Editing a nanobody against a Dermatophagoides farinae globin-like protein

The target is a globin-like protein from Dermatophagoides farinae: MQMMNNTFEEFNEEELQSLRIQWDKIVHYRHECFGLKLFLRLLDLHPEYLCLFGFTWDEFDYHETARLRAHGINVMYMLNMLFDNLNDMDMIDELICKLIRLHLMRGIQKSWFDDICEPFETVLREFSQKLNIEHPEFIRKAFMFVKNRMQLLYDDNMAQVLLDQSSDISETY

The starting nanobody, numbered sequentially along its chain, is the first template: QVQLQESGGGLVQAGGSLRLSCAASGSDISNDLAGWYRQAPGKQREFVAISFGRLTGYAGSVKGRFTISRDNAKNTVYLQMNSLEPEDTAVYYCNVPEVKDDYWGQGTQVTVSA

Backbone model:
């Protein structure tokens, strides 16, 4: 029936269940934070992002280290929210738009979404081996789906951010 | 759990050099942020140097004199300290900051005599 096509199903229920179980292993691994490792790998390959995220090398005291750790938590939080909502296209698009807007306010350009791919693959491979992740390809698929959707929505969100900046409405902190 | 063990401290005359070592065990720190901090008597612990991947950072007071480096095969982080000054006298700590755990070594004393 045509109404059965109203839901876009990129992921079937078995994929979503496996993804949730395996991703939870990564999220709850107590010795390392996937989000922090991902961000550090990005900075290693693309050090030009350091200042866009408000970090400096010359005064990297304990406060700067705490900011890095907190950013790693924020990365994990965003990935987890995205991966929890893969079956809800409207929710996913809102989360993606919020992420795009945050990066635009920092001056991060569209190339970021391509630049993050190799860091993600590297960290996923390391965690997968360490934690014996089953079906890491489902996690990769989820990431690539989100990344491709981000690229699709990027230009529309740039125009909206420019229109909305006159109101300066803050998001949650 | 990561366990950190510093070595290489000691007494040195001004202008001299020392190399500190921080050996990690319990986990591979090759792709971790690692750093050196120091604390002089009566002062707060202060940043000295940090490393992750190819990236390094230094406090302004040590830039050009100190070099952080790694030997990933030995799971060890180093601090080469050249042109030492009496103001560099402190206990030096190795640190591997993580989200849930903030790992520190026991510290190694560096004393620079005039």
């Amino acid at each position: 029936m045509q109404m059965m096509n109203n839901t876009f199903e990129e992921f079937n229920e078995e994929e979503l269940q496996s993804l949730r179980i395996q991703w939870d292993k990564i999220v709850h691994y107590r010795h390392e934070c996937f989000g922090l490792k991902l961000f550090l790998r990005l900075l290693d390959l693309h050090p030009e992002y350091l200042c866009l995220f408000g970090f400096t090398w010359d005064e990297f005291d304990y406060h700067e280290t705490a900011r890095l750790r907190a950013h790693g938590i924020n990365v994990m939080y965003m990935l987890n929210m995205l991966f929890d909502n893969l079956n809800d296209m409207d929710m996913i698009d809102e989360l993606i738009c919020k992420l795009i807007r945050l990066h635009l306010m920092r001056g991060i350009q569209k190339s970021w979404f391509d630049d993050i791919c190799e860091p993600f693959e590297t960290v996923l491979r390391e965690f997968s081996q360490k934690l014996n992740i089953e079906h890491p390809e489902f996690i990769r698929k989820a990431f690539m789906f989100v990344k491709n959707r981000m690229q699709l929505l990027y230009d529309d969100n740039m125009a909206q951010v420019l229109l909305d900046q006159s109101s300066d409405i803050s998001e949650t902190y | 759990q990561v366990q950190l063990q510093e070595s290489g401290g000691g007494l040195v005359q001004a202008g001299g050099s020392l190399r500190l070592s921080c050996a990690a065990s319990g986990s591979d720190i090759s792709n971790d942020l690692a750093g050196w901090y120091r604390q002089a008597p009566g002062k707060q612990r202060e940043f000295v140097a940090i490393s992750f991947g190819r990236l390094t950072g230094y406090a302004g007071s040590v830039k050009g004199r100190f070099t952080i480096s790694r030997d990933n095969a030995k799971n060890t982080v180093y601090l080469q300290m050249n042109s030492l000054e009496p103001e560099d006298t402190a206990v030096y700590y190795c640190n591997v900051p993580e989200v849930k755990d903030d790992y520190w070594g026991q510290g190694t004393q560096v004393t620079v005599s005039a």

All structures and binding outcomes here come from computation, not from measurement.

The first variant is R54L, in CDR2, where the arginine forms a salt bridge and hydrogen bonds with target D44. The prediction flags a possible affinity loss, and the variant cannot be placed reliably on the target. Leucine has no charge or polar tip to offer D44, which may be why.

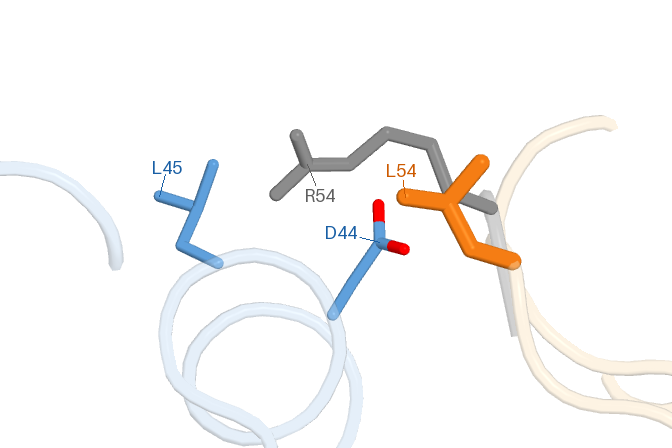
R54L near target D44 and L45, with the old side chain gray, the new one orange and target residues blue. Each close-up shows one of several predicted models, with close polar atoms joined by dashes; some don't hold up in repeat predictions, and the text doesn't count them.

In L33F/E98S, the original CDR1 leucine rests against target L40 and L68, while the CDR3 glutamate touches target E32 and hydrogen-bonds with C33 and R69. The pair is predicted to make the binder far less sticky, with no dependable pose. The ring may crowd its site, or serine may be too short to reach the backbone of C33.

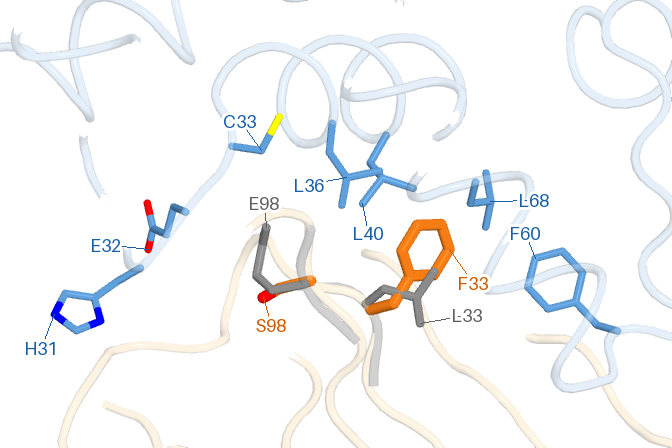
L33F/E98S laid onto the template's pose, with target E32, C33, L40 and L68.

G57A/K100Y changes a CDR2 glycine that grazes target W57 and a CDR3 lysine lying against target R30. This variant probably binds more strongly, by the model's estimate, and becomes the template. The alanine meets target W57 and F60, and the tyrosine spreads across R30, E32 and C33. Both add contact surface, so either could be responsible.

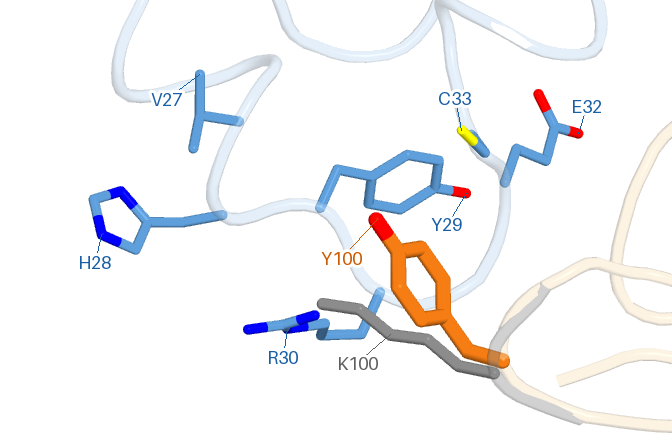
K100Y with target R30, E32 and C33.

N31D/Y100A replaces that tyrosine along with a CDR1 asparagine that only brushes target K37, R41, E126 and their neighbors. The computed flag is a possible large affinity loss, and no clear binding position emerges. Alanine gives up the ring's broad surface, while aspartate may sit uneasily near target E126.

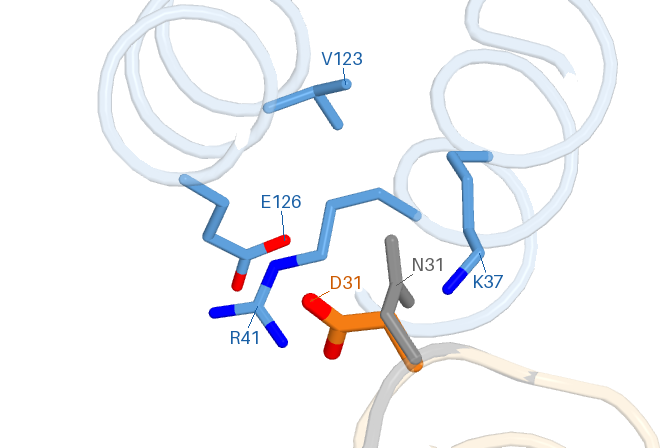
N31D laid onto the template's pose, with target K37, R41, V123 and E126.

I50Y/Y100E alters the CDR2 isoleucine against target F60 and the tyrosine covering target R30, E32 and C33. In the model, it renders the binder much less sticky and leaves its placement uncertain. Glutamate could be repelled by target E32, though added bulk at binder position 50 may also hurt.

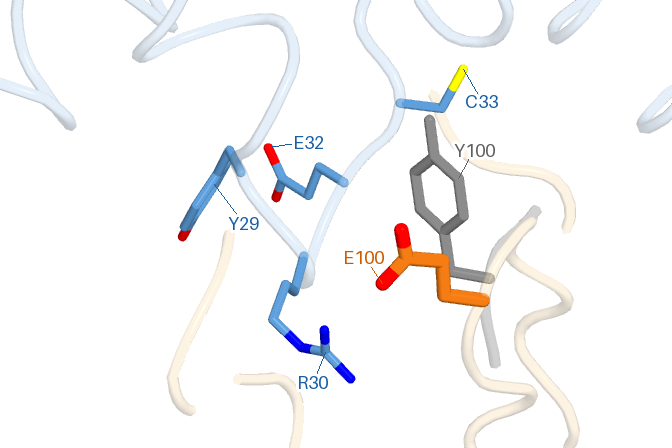
Y100E with target Y29, R30, E32 and C33.

Y100E/Y103L pairs the same edit with one at a CDR3 tyrosine that skims target H31. The variant is expected to bind far less strongly, again without a trustworthy pose. Since Y103 has so little contact to lose, suspicion falls on the shared Y100E.

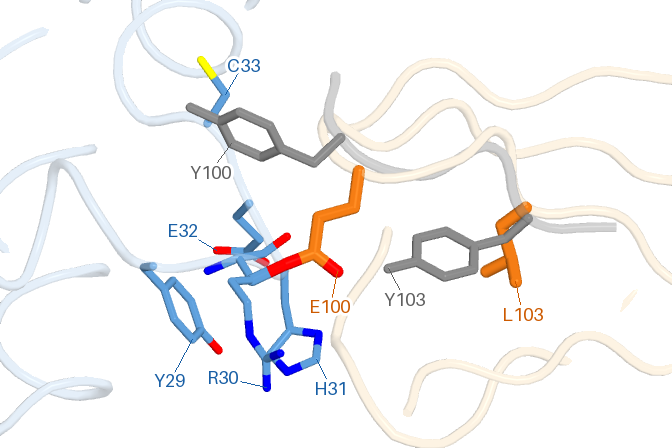
Y100E/Y103L with target R30, H31, E32 and C33.

I50F/F52Y edits the isoleucine beside target F60 and a CDR2 phenylalanine nestled against target L40, L43 and W57. The model flags a possible affinity loss. Binder F50 keeps target F60 and adds T65, but binder Y52 trades target L43 and W57 for R41 and D44. Its hydroxyl may draw the ring from the hydrophobic patch toward polar neighbors, although the edits cannot be separated.

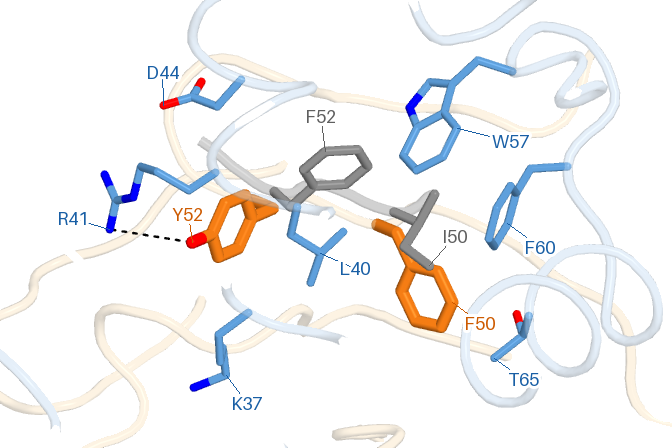
I50F/F52Y with target L40, R41, D44, W57, F60 and T65.

A57L enlarges the alanine touching target W57 and F60. It is predicted to leave the binder less sticky. Leucine finds no new partners, and binder T56 loses a backbone hydrogen bond to target W57. There seems to be room here only for a small side chain.

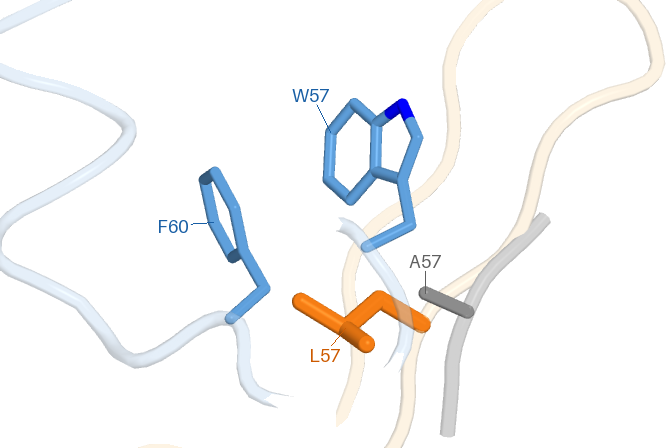
A57L with target W57 and F60.

G53A/L55F changes a CDR2 glycine in faint contact with target D44 and a leucine resting on target W57. The variant is modelled as binding more strongly and takes over as the template. Alanine settles against target L43 and D44, and phenylalanine reaches P47 and L50 as well as W57. Although binder R54 loses a backbone hydrogen bond, the pair plausibly fills this largely hydrophobic patch better.

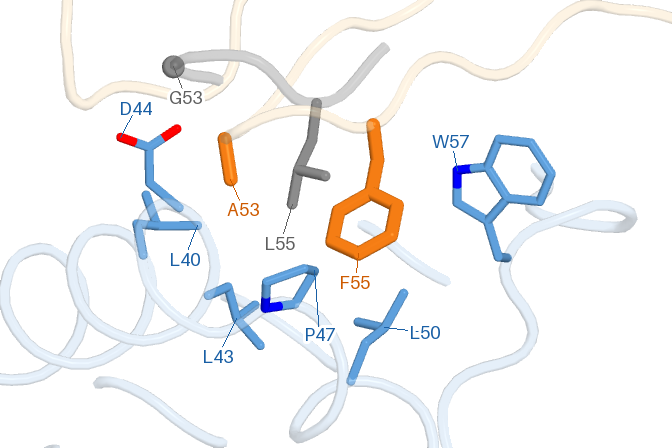
G53A/L55F with target L43, D44, P47, L50 and W57.

In F52W/Y100D, the phenylalanine being replaced sits among target L40, L50, F60 and L68, and the tyrosine lies on target R30 and C33. The predicted flag is a possible large affinity loss, with no settled pose. Tryptophan may overfill the pocket, and aspartate again swaps the ring at binder position 100 for an acid.

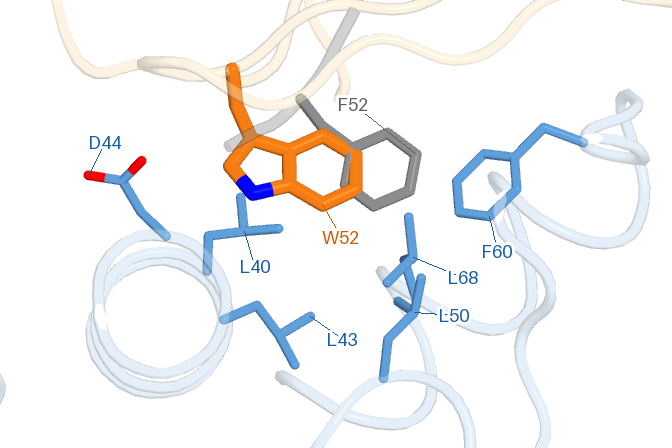
F52W with target L40, L43, L50, F60 and L68.

D28K reverses the charge of a CDR1 residue with no lasting target contact. In the prediction, the binder is about as sticky as before, so the template stays. Lysine touches target H31 and makes a backbone hydrogen bond with Y29, but binder Q1 and N31 lose hydrogen bonds. The gains and losses may cancel.

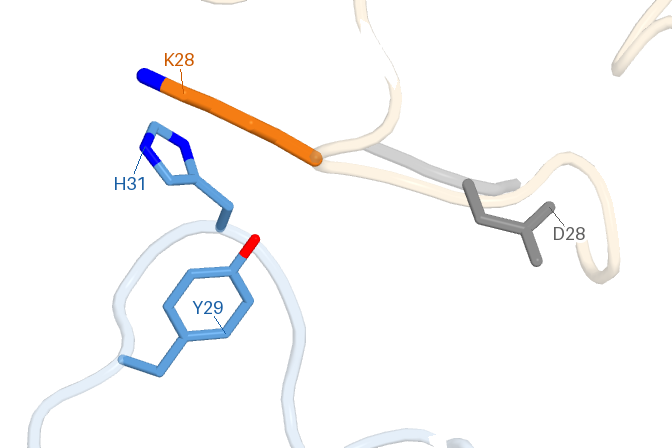
D28K with target Y29 and H31, the template laid onto the variant's pose.

D101Y replaces a CDR3 aspartate hydrogen-bonded to target H31. This variant is expected to bind more strongly and is the new template. Tyrosine lies against target R30 and H31, while binder L33 and P97 regain contact with target L68 and T65, respectively. A longer side chain may cover this target loop better, or shedding a negative charge near target E32 may help.

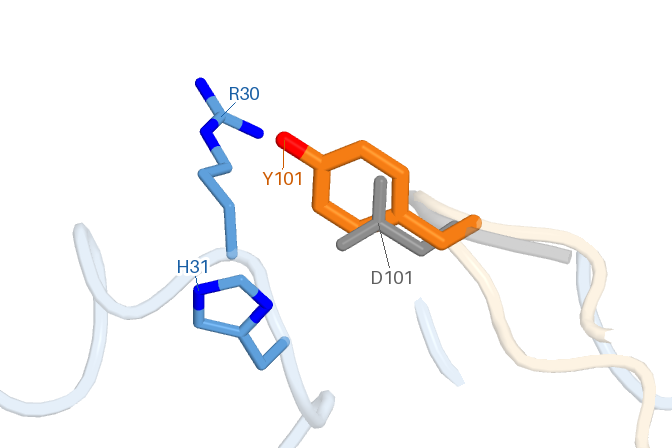
D101Y with target R30 and H31.

P97V edits the CDR3 proline that leans on target T65. The computation flags a possible affinity loss. Valine touches target R69 instead, and binder N31 loses its hold on target K37. Proline restricts the backbone, so it may help set the loop's shape.

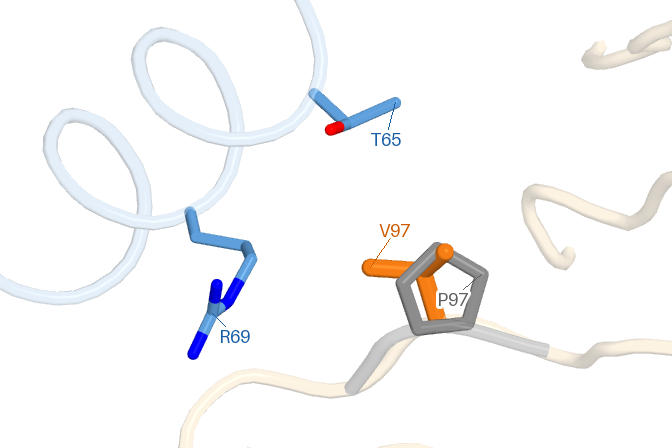
P97V with target T65 and R69.

D32F/V99A changes a CDR1 aspartate salt-bridged to target K37 and a CDR3 valine tucked among target C33, L36, R69 and I73. It is predicted to make the binder stickier and becomes the template. Phenylalanine lies along target E32 and K37. Alanine keeps the valine's partners except R69, which binder P97 and D102 now press against. Removing an acid beside target E32 may help, as may a closer seating of CDR3.

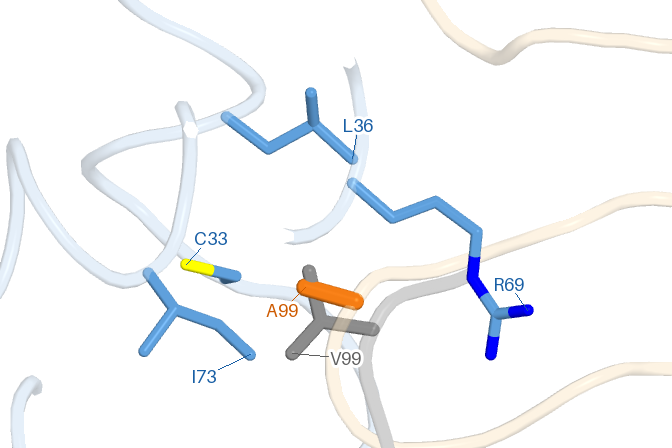
V99A with target C33, L36, R69 and I73.

F55I/Y100L replaces the ring against target P47, L50 and W57 and the ring across target R30, E32 and C33. By the model's account, the variant probably binds far less strongly, and its position is unresolved. Both replacements are hydrophobic, which suggests that size or flatness matters at one site or both.

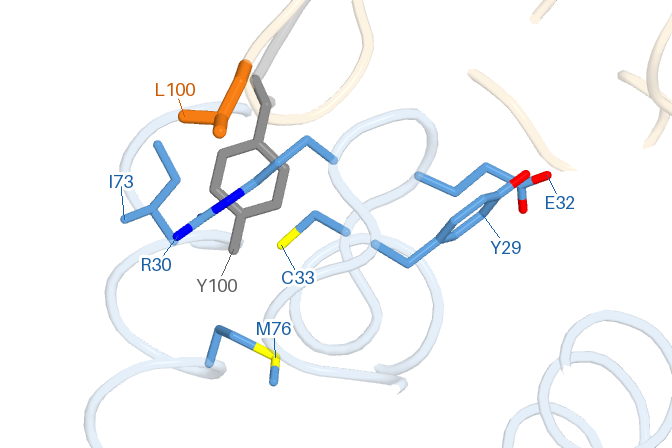
Y100L laid onto the template's pose, with target R30, E32, C33 and I73.

N31R/I50N edits an asparagine that now touches target R41 and hydrogen-bonds to K37, plus the isoleucine against target F60. The predicted flag is a possible no-op for affinity, and neither edit is kept. Arginine forms a salt bridge with target E126 but approaches the like-charged R41. Binder N50 hydrogen-bonds to the backbone of target F60, and binder L33 switches hydrophobic partners. These exchanges may roughly balance.

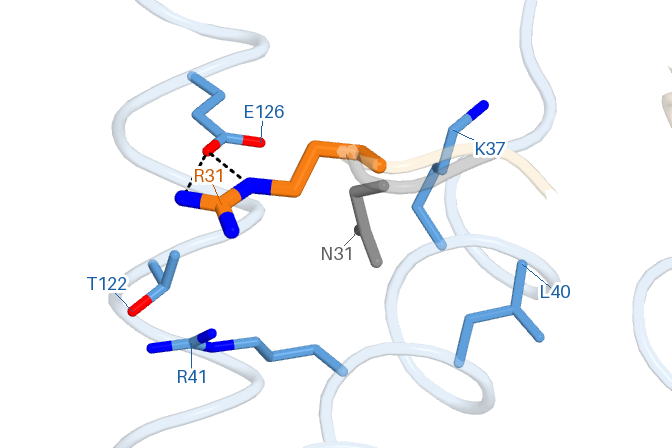
N31R with target K37, R41 and E126.

F52L removes the ring surrounded by target L40, L43, L50, F60 and L68. This edit alone is computed to leave the binder far less sticky. Leucine retains only target L40, and binder A53 loses target L43. The pocket appears to need phenylalanine's reach and shape.

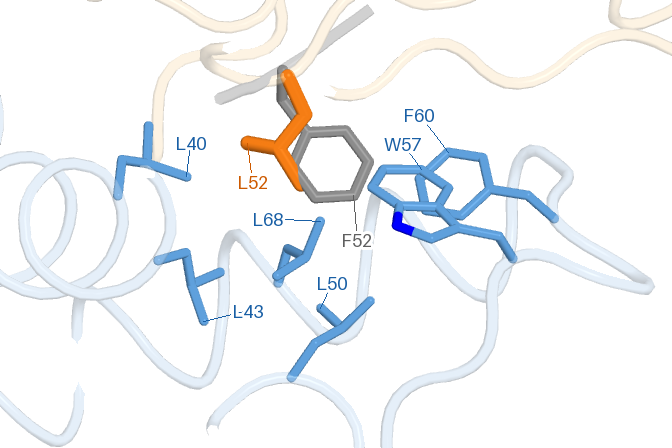
F52L with target L40, L43, L50, F60 and L68.

Y101R replaces the tyrosine resting on target R30. The variant is expected to bind about as strongly, and the template stands. Arginine lies against target H31 and hydrogen-bonds to it. A ring therefore seems optional here, and length or the absence of negative charge may be what counts.

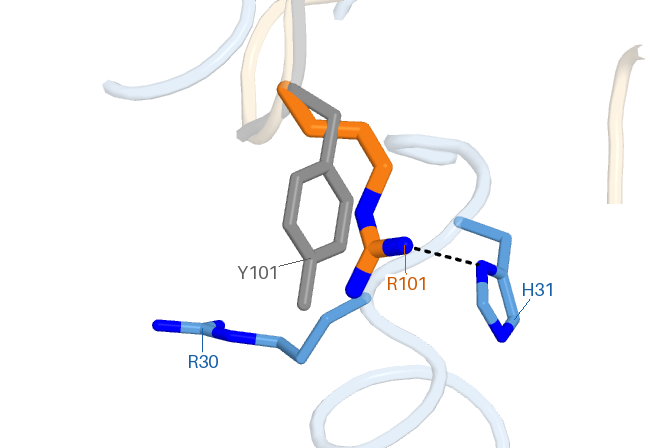
Y101R with target R30 and H31.

The best design carries D32F/G53A/L55F/G57A/V99A/K100Y/D101Y. Its modelled interface is confident, and it is predicted to bind far better than the start: QVQLQESGGGLVQAGGSLRLSCAASGSDISNFLAGWYRQAPGKQREFVAISFARFTAYAGSVKGRFTISRDNAKNTVYLQMNSLEPEDTAVYYCNVPEAYYDYWGQGTQVTVSA

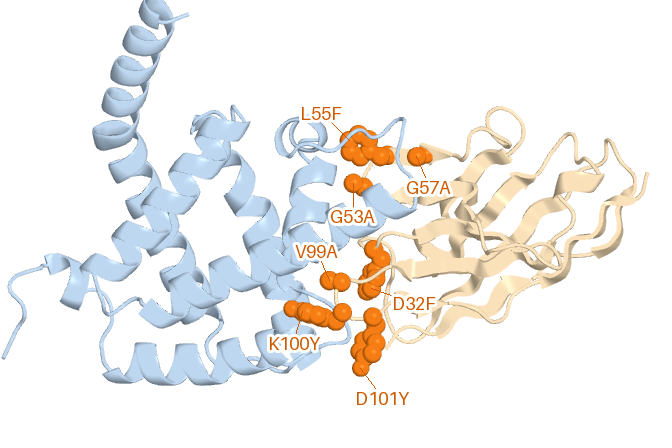
The final complex, with the target pale blue, the binder pale orange and side chains that differ from the start shown as orange spheres.

Against this target, the predictions favor a CDR2 that closely fits the hydrophobic patch around target L40, L43, L50, W57 and F60. Binder F52 is the clearest anchor, with F55 beside it, small alanines at 53 and 57, and R54 facing target D44. Binder L33, I50 and the framework aromatics Y37 and F47 extend the contact.

In CDR3, they favor proline at 97, a retained E98, alanine at 99 and D102 paired with target R69. Tyrosine is preferred at binder position 100, over target R30, E32 and C33, and either tyrosine or arginine suits 101. In CDR1, phenylalanine at 32 is favored together with A99, while 28 and 31 appear more tolerant.

The predictions argue against leucine at binder positions 52, 54 and 57, valine at 97, and acids near target E32 at 100 and 101. Every variant that removes Y100 fares far worse, though always with a second edit. Extra bulk at 33, 50 or 52 is also suspect, on similarly paired evidence.